The target is an HTH arsR-type domain-containing protein from the Terrabacteria group.

Target sequence: MITLYDVITLRRIIMNIAAIRSIMDPVRIKIVQELSIKKTATTKEIALACGDIPQATLYRHLSALMKNEVIEVVSENKVRGILEKVYAIKENPSQTINNNLKSITKEDLSTIFSQFIISILTDFNSCISVPEVMKSISKNIGFTSTSLLLTNEELIEMLGEINKVVMKRINNQSESGRKLRKLSTIITTDSHE

Starting minibinder sequence: SDLELYFLQYLAFNLPDNEDFEEFFMETFLEYEELIDEANEEGDKERYDELIDEMMDELTEMMKEYDRAEKAGEDLSAWRKRRR

All structures and effects on binding described here are computed predictions rather than measurements.

The first variant changes the binder's glutamate 19 to phenylalanine and lysine 64 to asparagine. Glu19, in helix 2, has no steady partner, while Lys64, in helix 3, lies against the target's Ile156 and forms salt bridges with Glu153 and Glu157. Once these replacements are in the sequence, predicted affinity is far lower. No reliable complex emerges. Asparagine may be too short and polar to cover Ile156, though either replacement could be responsible. The starting design remains the incumbent, the best design so far.

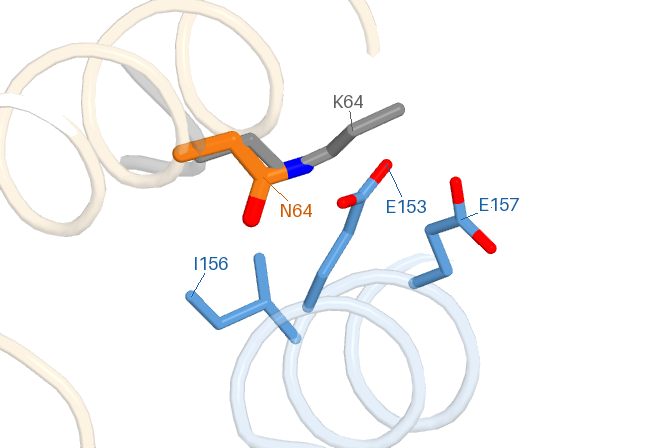
Lysine 64 to asparagine, overlaid on the incumbent's pose near Glu153, Ile156 and Glu157, with the old side chain gray, the new one orange and target residues blue. In every panel, a dashed line is a polar contact in that particular model; only those that persist from model to model count as bonds in the text.

The next variant takes glutamate 4 to lysine, glutamate 23 to asparagine and isoleucine 52 to methionine. Only Ile52, in helix 3, has steady contacts, resting on the target's Lys164, Met167 and Lys168. Introducing these replacements sharply lowers predicted affinity. The binder cannot be placed with confidence, perhaps because flexible methionine fills the site less firmly than branched isoleucine.

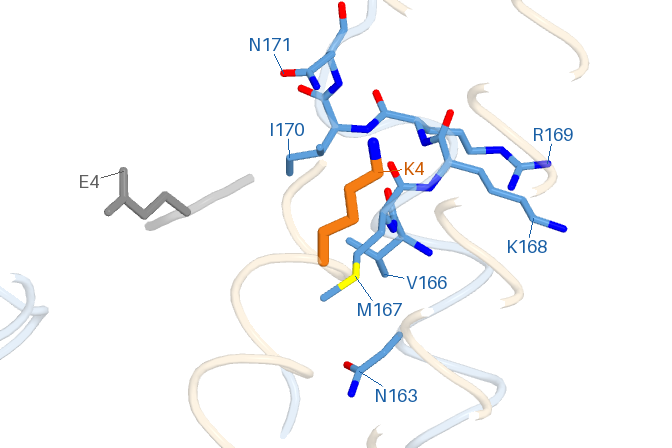
Glutamate 4 to lysine, overlaid on the incumbent's pose near target Asn163 and Val166 through Asn171.

Leucine 3 to isoleucine and tyrosine 6 to methionine, both in helix 1, come with leucine 30 to threonine. Leu3 touches the target's Met167 and Ile170, and Leu30 grazes Thr3. Tyr6 hydrogen-bonds to Asn163 and covers Val166 and Met167. Under these replacements, modelled affinity moves steeply downward. The binding mode becomes uncertain; losing the tyrosine's ring and hydroxyl is one plausible cause.

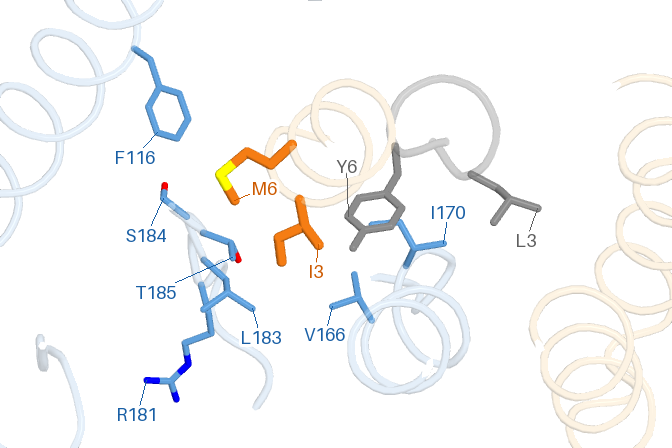
Tyrosine 6 to methionine and leucine 3 to isoleucine, overlaid on the incumbent's pose near target Phe116, Val166 and Ile170.

The binder is next changed by glutamate 4 to glutamine and aspartate 57 to arginine. Glu4 has no regular partner, but Asp57, in helix 3, forms a salt bridge with the target's Lys164. What follows for predicted binding is severe impairment. No dependable arrangement is found, and arginine would probably repel the lysine that aspartate attracts.

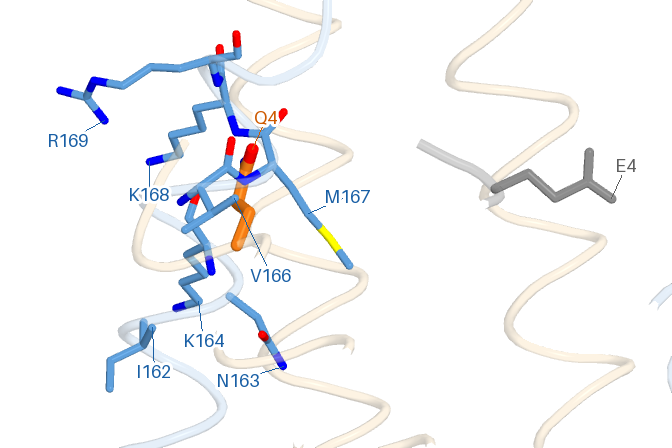
Glutamate 4 to glutamine, overlaid on the incumbent's pose near target Asn163, Val166 and Met167.

Isoleucine 52 to histidine is paired with aspartate 67 to asparagine. Ile52 sits against the target's Met167 and its flanking lysines, while Asp67 hydrogen-bonds to Asn152 and touches Ile156. With both in the sequence, expected affinity is much lower. The complex is no longer well defined, possibly because a polar ring suits the methionine and the lysines' hydrocarbon stems poorly.

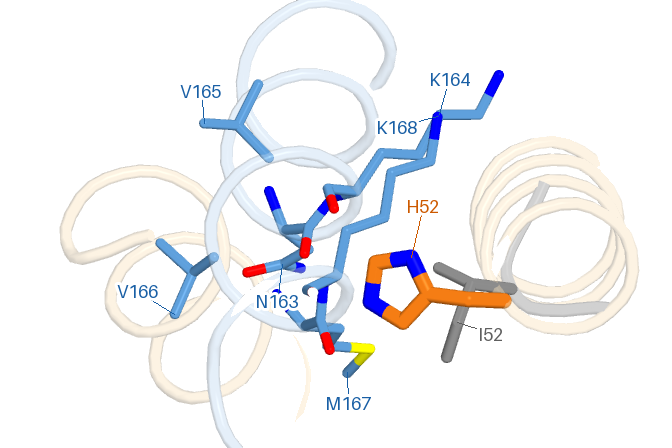
Isoleucine 52 to histidine, overlaid on the incumbent's pose beside target Asn163 through Lys168.

Another variant changes aspartate 2 to glutamate and aspartate 53 to glutamate. Asp2 brushes the target's Ile170 and Asn171, and Asp53 forms a salt bridge with Lys168. Introducing the pair greatly lowers computed affinity. No credible placement results. Both charges are preserved, and the contacts do not explain so large a loss.

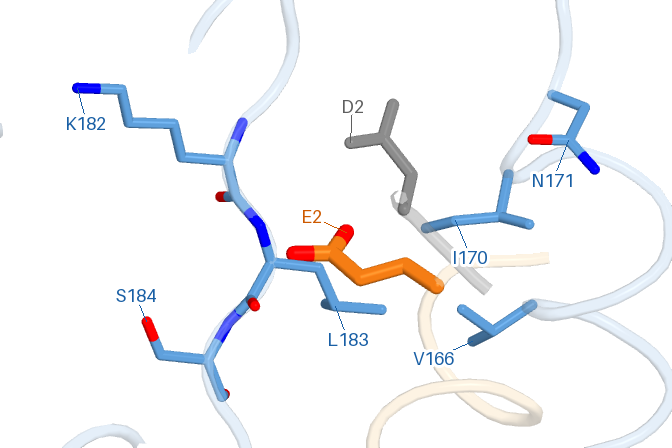
Aspartate 2 to glutamate, overlaid on the incumbent's pose near target Val166, Ile170 and Asn171.

Leucine 5 to phenylalanine accompanies leucine 30 to methionine. Leu5 has no steady contact, and Leu30 only skims the target's Thr3. Under these replacements, predicted affinity hardly moves. Phe5 reaches the target's Leu10, Ile29 and Gln33, and Met30 rests on Thr3 and Leu4. Added contact here apparently brings no net gain, and the incumbent stays.

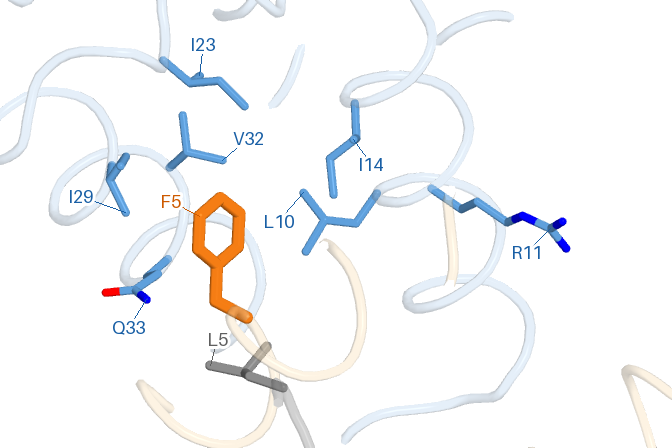
Leucine 5 to phenylalanine, with target Leu10, Ile29 and Gln33.

The binder is then changed by tyrosine 10 to glycine and asparagine 40 to tyrosine. Tyr10, in helix 1, leans on the target's Asn163, and Asn40, in helix 2, on Asn171. The predicted consequence is a large impairment of binding. The model settles on no trustworthy complex. Glycine removes the ring and may loosen the helix, while the new tyrosine may crowd Asn171.

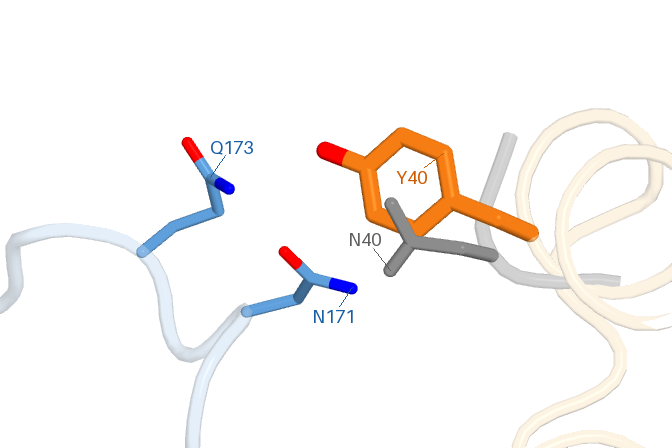
Asparagine 40 to tyrosine, overlaid on the incumbent's pose near target Asn171 and Gln173.

Tyrosine 10 to proline comes with alanine 12 to aspartate. Tyr10 contacts the target's Asn163, whereas Ala12 has no lasting partner. Once both are present, modelled affinity is far lower. The binder's position is unresolved. Proline lacks the backbone hydrogen that a helix needs, so it probably distorts helix 1 besides giving up the ring.

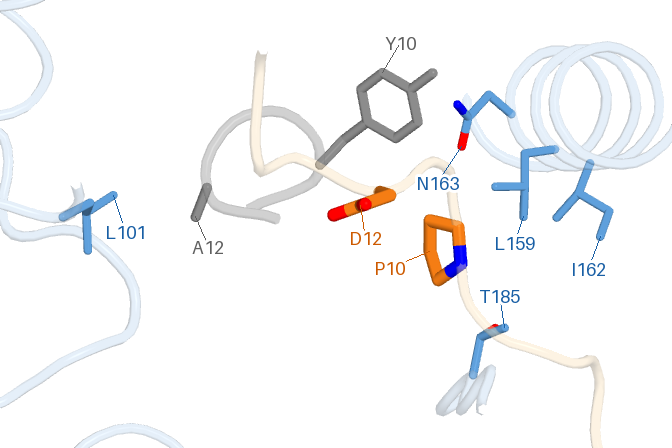
Alanine 12 to aspartate and tyrosine 10 to proline, overlaid on the incumbent's pose near target Leu159, Ile162 and Asn163.

The following variant takes leucine 8 to glutamate and glutamate 23 to aspartate. Leu8 grazes the target's Arg11, and Glu23 has no steady contact. Introducing them keeps predicted affinity about the same. The binder shifts: Glu8 brushes the target's Leu10, Asp23 stays free, and Met26 leaves the target's Leu4. Meanwhile the binder's Arg68 forms a salt bridge with Glu153, and its Lys71 meets Asn152. These changes may cancel out, and neither replacement is kept.

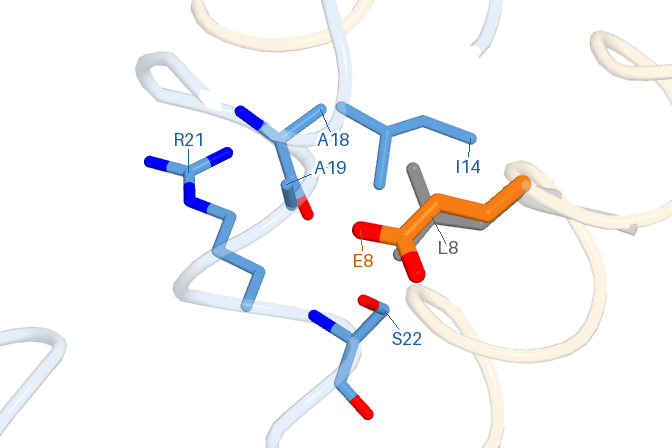
Leucine 8 to glutamate, with the old binder overlaid on the new pose near target Ile14, Ala18 and Arg21.

Leucine 5 to lysine is combined with lysine 64 to arginine. Leu5 lacks a steady partner, while Lys64 spans the target's Glu153, Ile156 and Glu157. Under this pair, expected affinity moves far downward. No convincing complex forms, although arginine keeps the positive charge. Its broad polar tip may fit poorly, or Lys5 may be unwelcome near the hydrophobic residues that phenylalanine reaches from that position.

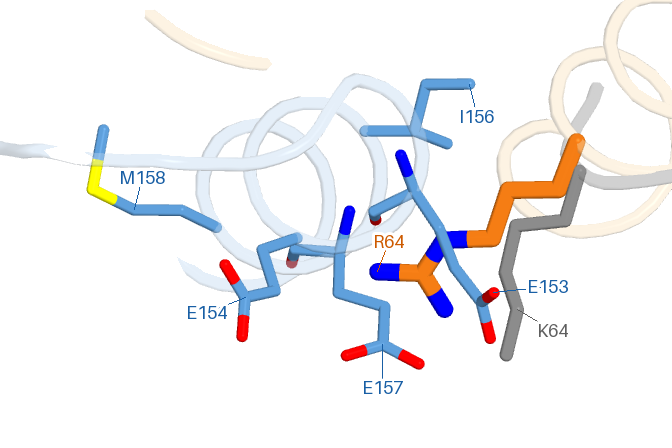
Lysine 64 to arginine, overlaid on the incumbent's pose near target Glu153, Ile156 and Glu157.

Helix 3 is changed by methionine 56 to tryptophan and lysine 64 to leucine. Met56 lies against the target's Asn163, Lys164 and Met167, and Lys64 touches Ile156 while pairing with Glu153 and Glu157. What follows for predicted binding is enhancement. Both new side chains keep the same neighbours, but the salt bridges at position 64 disappear. The binder's Asp67 also loses its hydrogen bond to Asn152 and comes near the like-charged Glu153. A broad indole ring and a nonpolar leucine probably bury enough surface to outweigh these costs, though their shares cannot be separated. This variant becomes the incumbent.

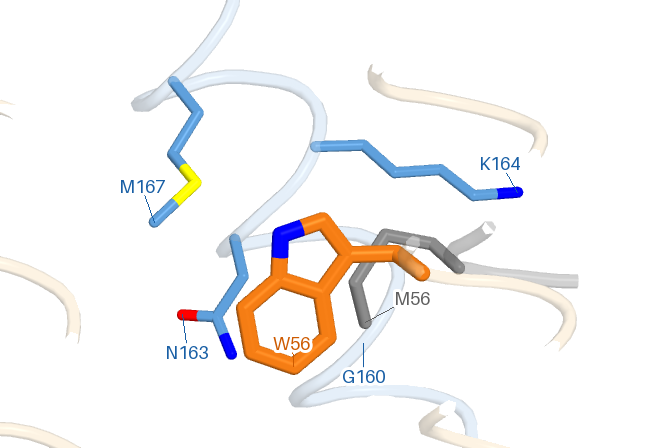
Methionine 56 to tryptophan, with target Gly160, Asn163, Lys164 and Met167.

On this background, leucine 3 to valine joins methionine 26 to phenylalanine. Leu3 touches the target's Met167 and Ile170, and Met26, in helix 2, now lies against Leu4, Val7, Ile8 and Arg11. Once these are in the sequence, computed affinity is much lower. Val3 keeps the same partners, while Phe26 retains only Leu4 and Val7. The shorter valine may fit more loosely, and the rigid ring may follow the surface less well than methionine.

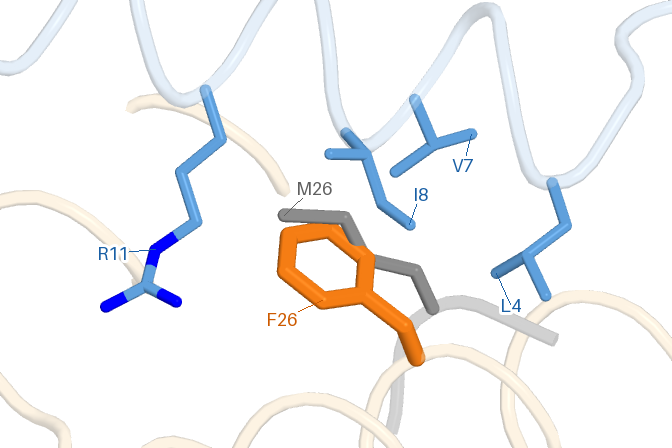
Methionine 26 to phenylalanine, with target Leu4, Val7, Ile8 and Arg11.

Another variant combines leucine 15 to valine, glutamate 22 to leucine and methionine 26 to isoleucine. Leu15, in a loop, has no steady contact. Glu22 forms a salt bridge with the target's Arg11, and Met26 touches Leu4, Val7, Ile8 and Arg11. Introducing all three raises predicted affinity. The binder shifts, and Ile26 settles against the target's Leu10 and Ile14, while Val15 and Leu22 have no steady partners. The binder's Glu4, Phe7 and Leu30 lose contact with Ile2, Met167 and Val7, respectively. The new hydrophobic fit may explain the gain, but no replacement is tested alone. All three enter the incumbent.

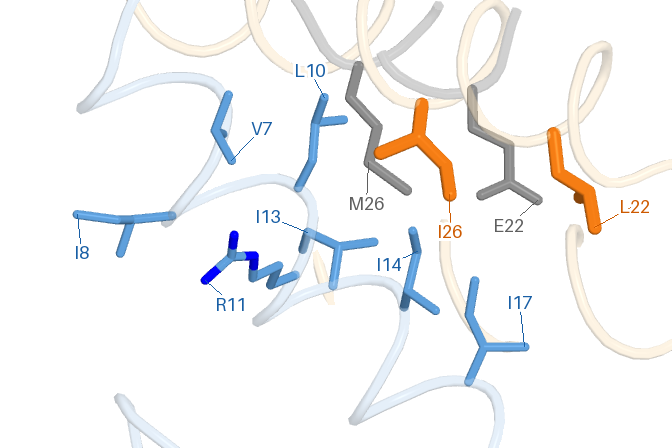
Methionine 26 to isoleucine and glutamate 22 to leucine, with target Leu10, Arg11 and Ile14.

Tyrosine 6 to lysine is paired with isoleucine 52 to tyrosine. Tyr6 hydrogen-bonds to the target's Asn163 and covers Val166, Met167 and Ile170, while Ile52 rests on Lys164, Met167 and Lys168. Under these replacements, modelled affinity falls steeply. No reliable binding mode remains. Both sides of the contact with Met167 are probably disturbed, one by charge and the other by bulk.

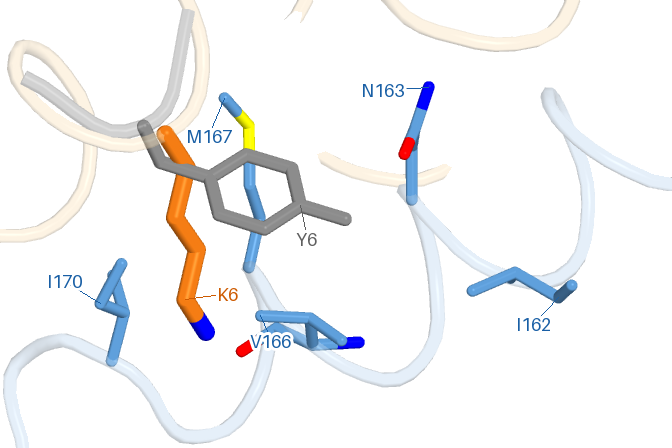
Tyrosine 6 to lysine, overlaid on the incumbent's pose near target Asn163, Val166, Met167 and Ile170.

The binder is next changed by tyrosine 6 to alanine and glutamate 27 to leucine. Tyr6 stretches from the target's Asn163 to Ile170, whereas Glu27 just reaches Ile2. What follows for expected binding is impairment. Ala6 only brushes Met167 and Ile170, Leu27 finds no partner, and the binder's Tyr10 leaves Asn163. A methyl group apparently cannot supply the coverage or the hydrogen bond of tyrosine.

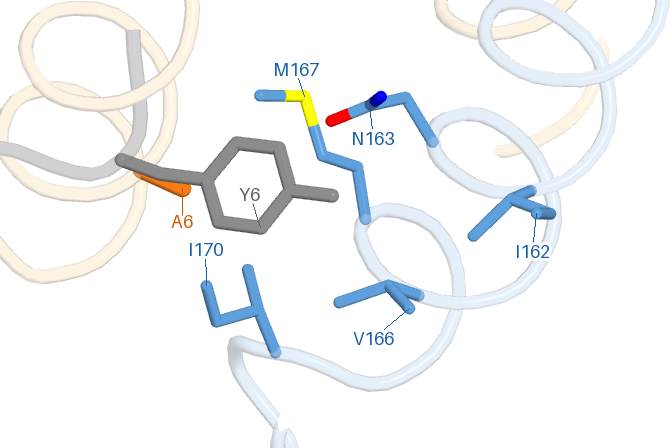
Tyrosine 6 to alanine, with target Asn163, Val166, Met167 and Ile170.

Leucine 3 to isoleucine is tried with tyrosine 6 to serine. Both original residues touch the target's Met167 and Ile170, and Tyr6 also contacts Val166 and hydrogen-bonds to Asn163. Once the pair is in the sequence, predicted affinity is lower. Ile3 keeps only Met167, and Ser6 grazes Asn163, Met167 and Ile170. The binder's Tyr10 and Phe13 lose Asn163 and Leu109, respectively. Serine offers a hydroxyl, but probably on too short a side chain to stand in for tyrosine.

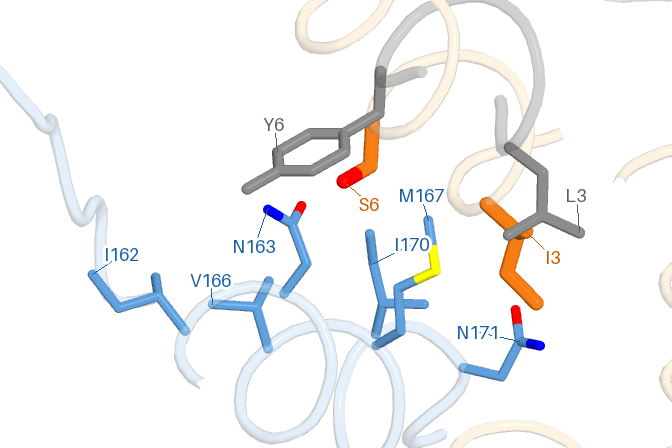
Tyrosine 6 to serine and leucine 3 to isoleucine, with target Asn163, Val166, Met167 and Ile170.

The best design overall is therefore the incumbent carrying Val15, Leu22, Ile26, Trp56 and Leu64. It has a confidently modelled interface and is predicted to bind far better than the starting design.

Final sequence: SDLELYFLQYLAFNVPDNEDFLEFFIETFLEYEELIDEANEEGDKERYDELIDEMWDELTEMMLEYDRAEKAGEDLSAWRKRRR

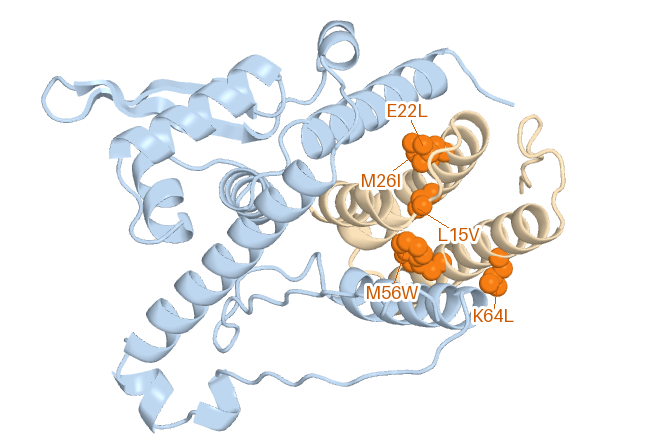
The final complex, with the target pale blue, the binder pale orange and side chains that differ from the start as orange spheres.

The predictions favor a binder that grips the target's helix from Asn152 to Lys168, with hydrophobic side chains gathered around Met167. In binder helix 1, they favor leucine at position 3 and tyrosines at 6 and 10, with Tyr6 providing both ring contact and a hydrogen bond to Asn163. In helix 3, they favor branched isoleucine at 52 and the combination of tryptophan at 56 with leucine at 64, where covering Ile156 seems to matter more than pairing with the nearby glutamates. Asp53 and Asp57 complement the target's Lys168 and Lys164, while the binder's Lys45 and Tyr48, never varied, hydrogen-bond to the target's backbone. Away from this helix, the favored design sets isoleucine 26 against the target's Leu10 and Ile14, and phenylalanine 13 against Met24 and Leu109.

Because every replacement is tested in company, the cautions are inferences. The predictions argue against giving up Tyr6 or Ile52, branching close to the backbone at position 3, placing glycine or proline at 10, putting an aromatic ring at 26, and facing the target's Lys164 with a positive charge.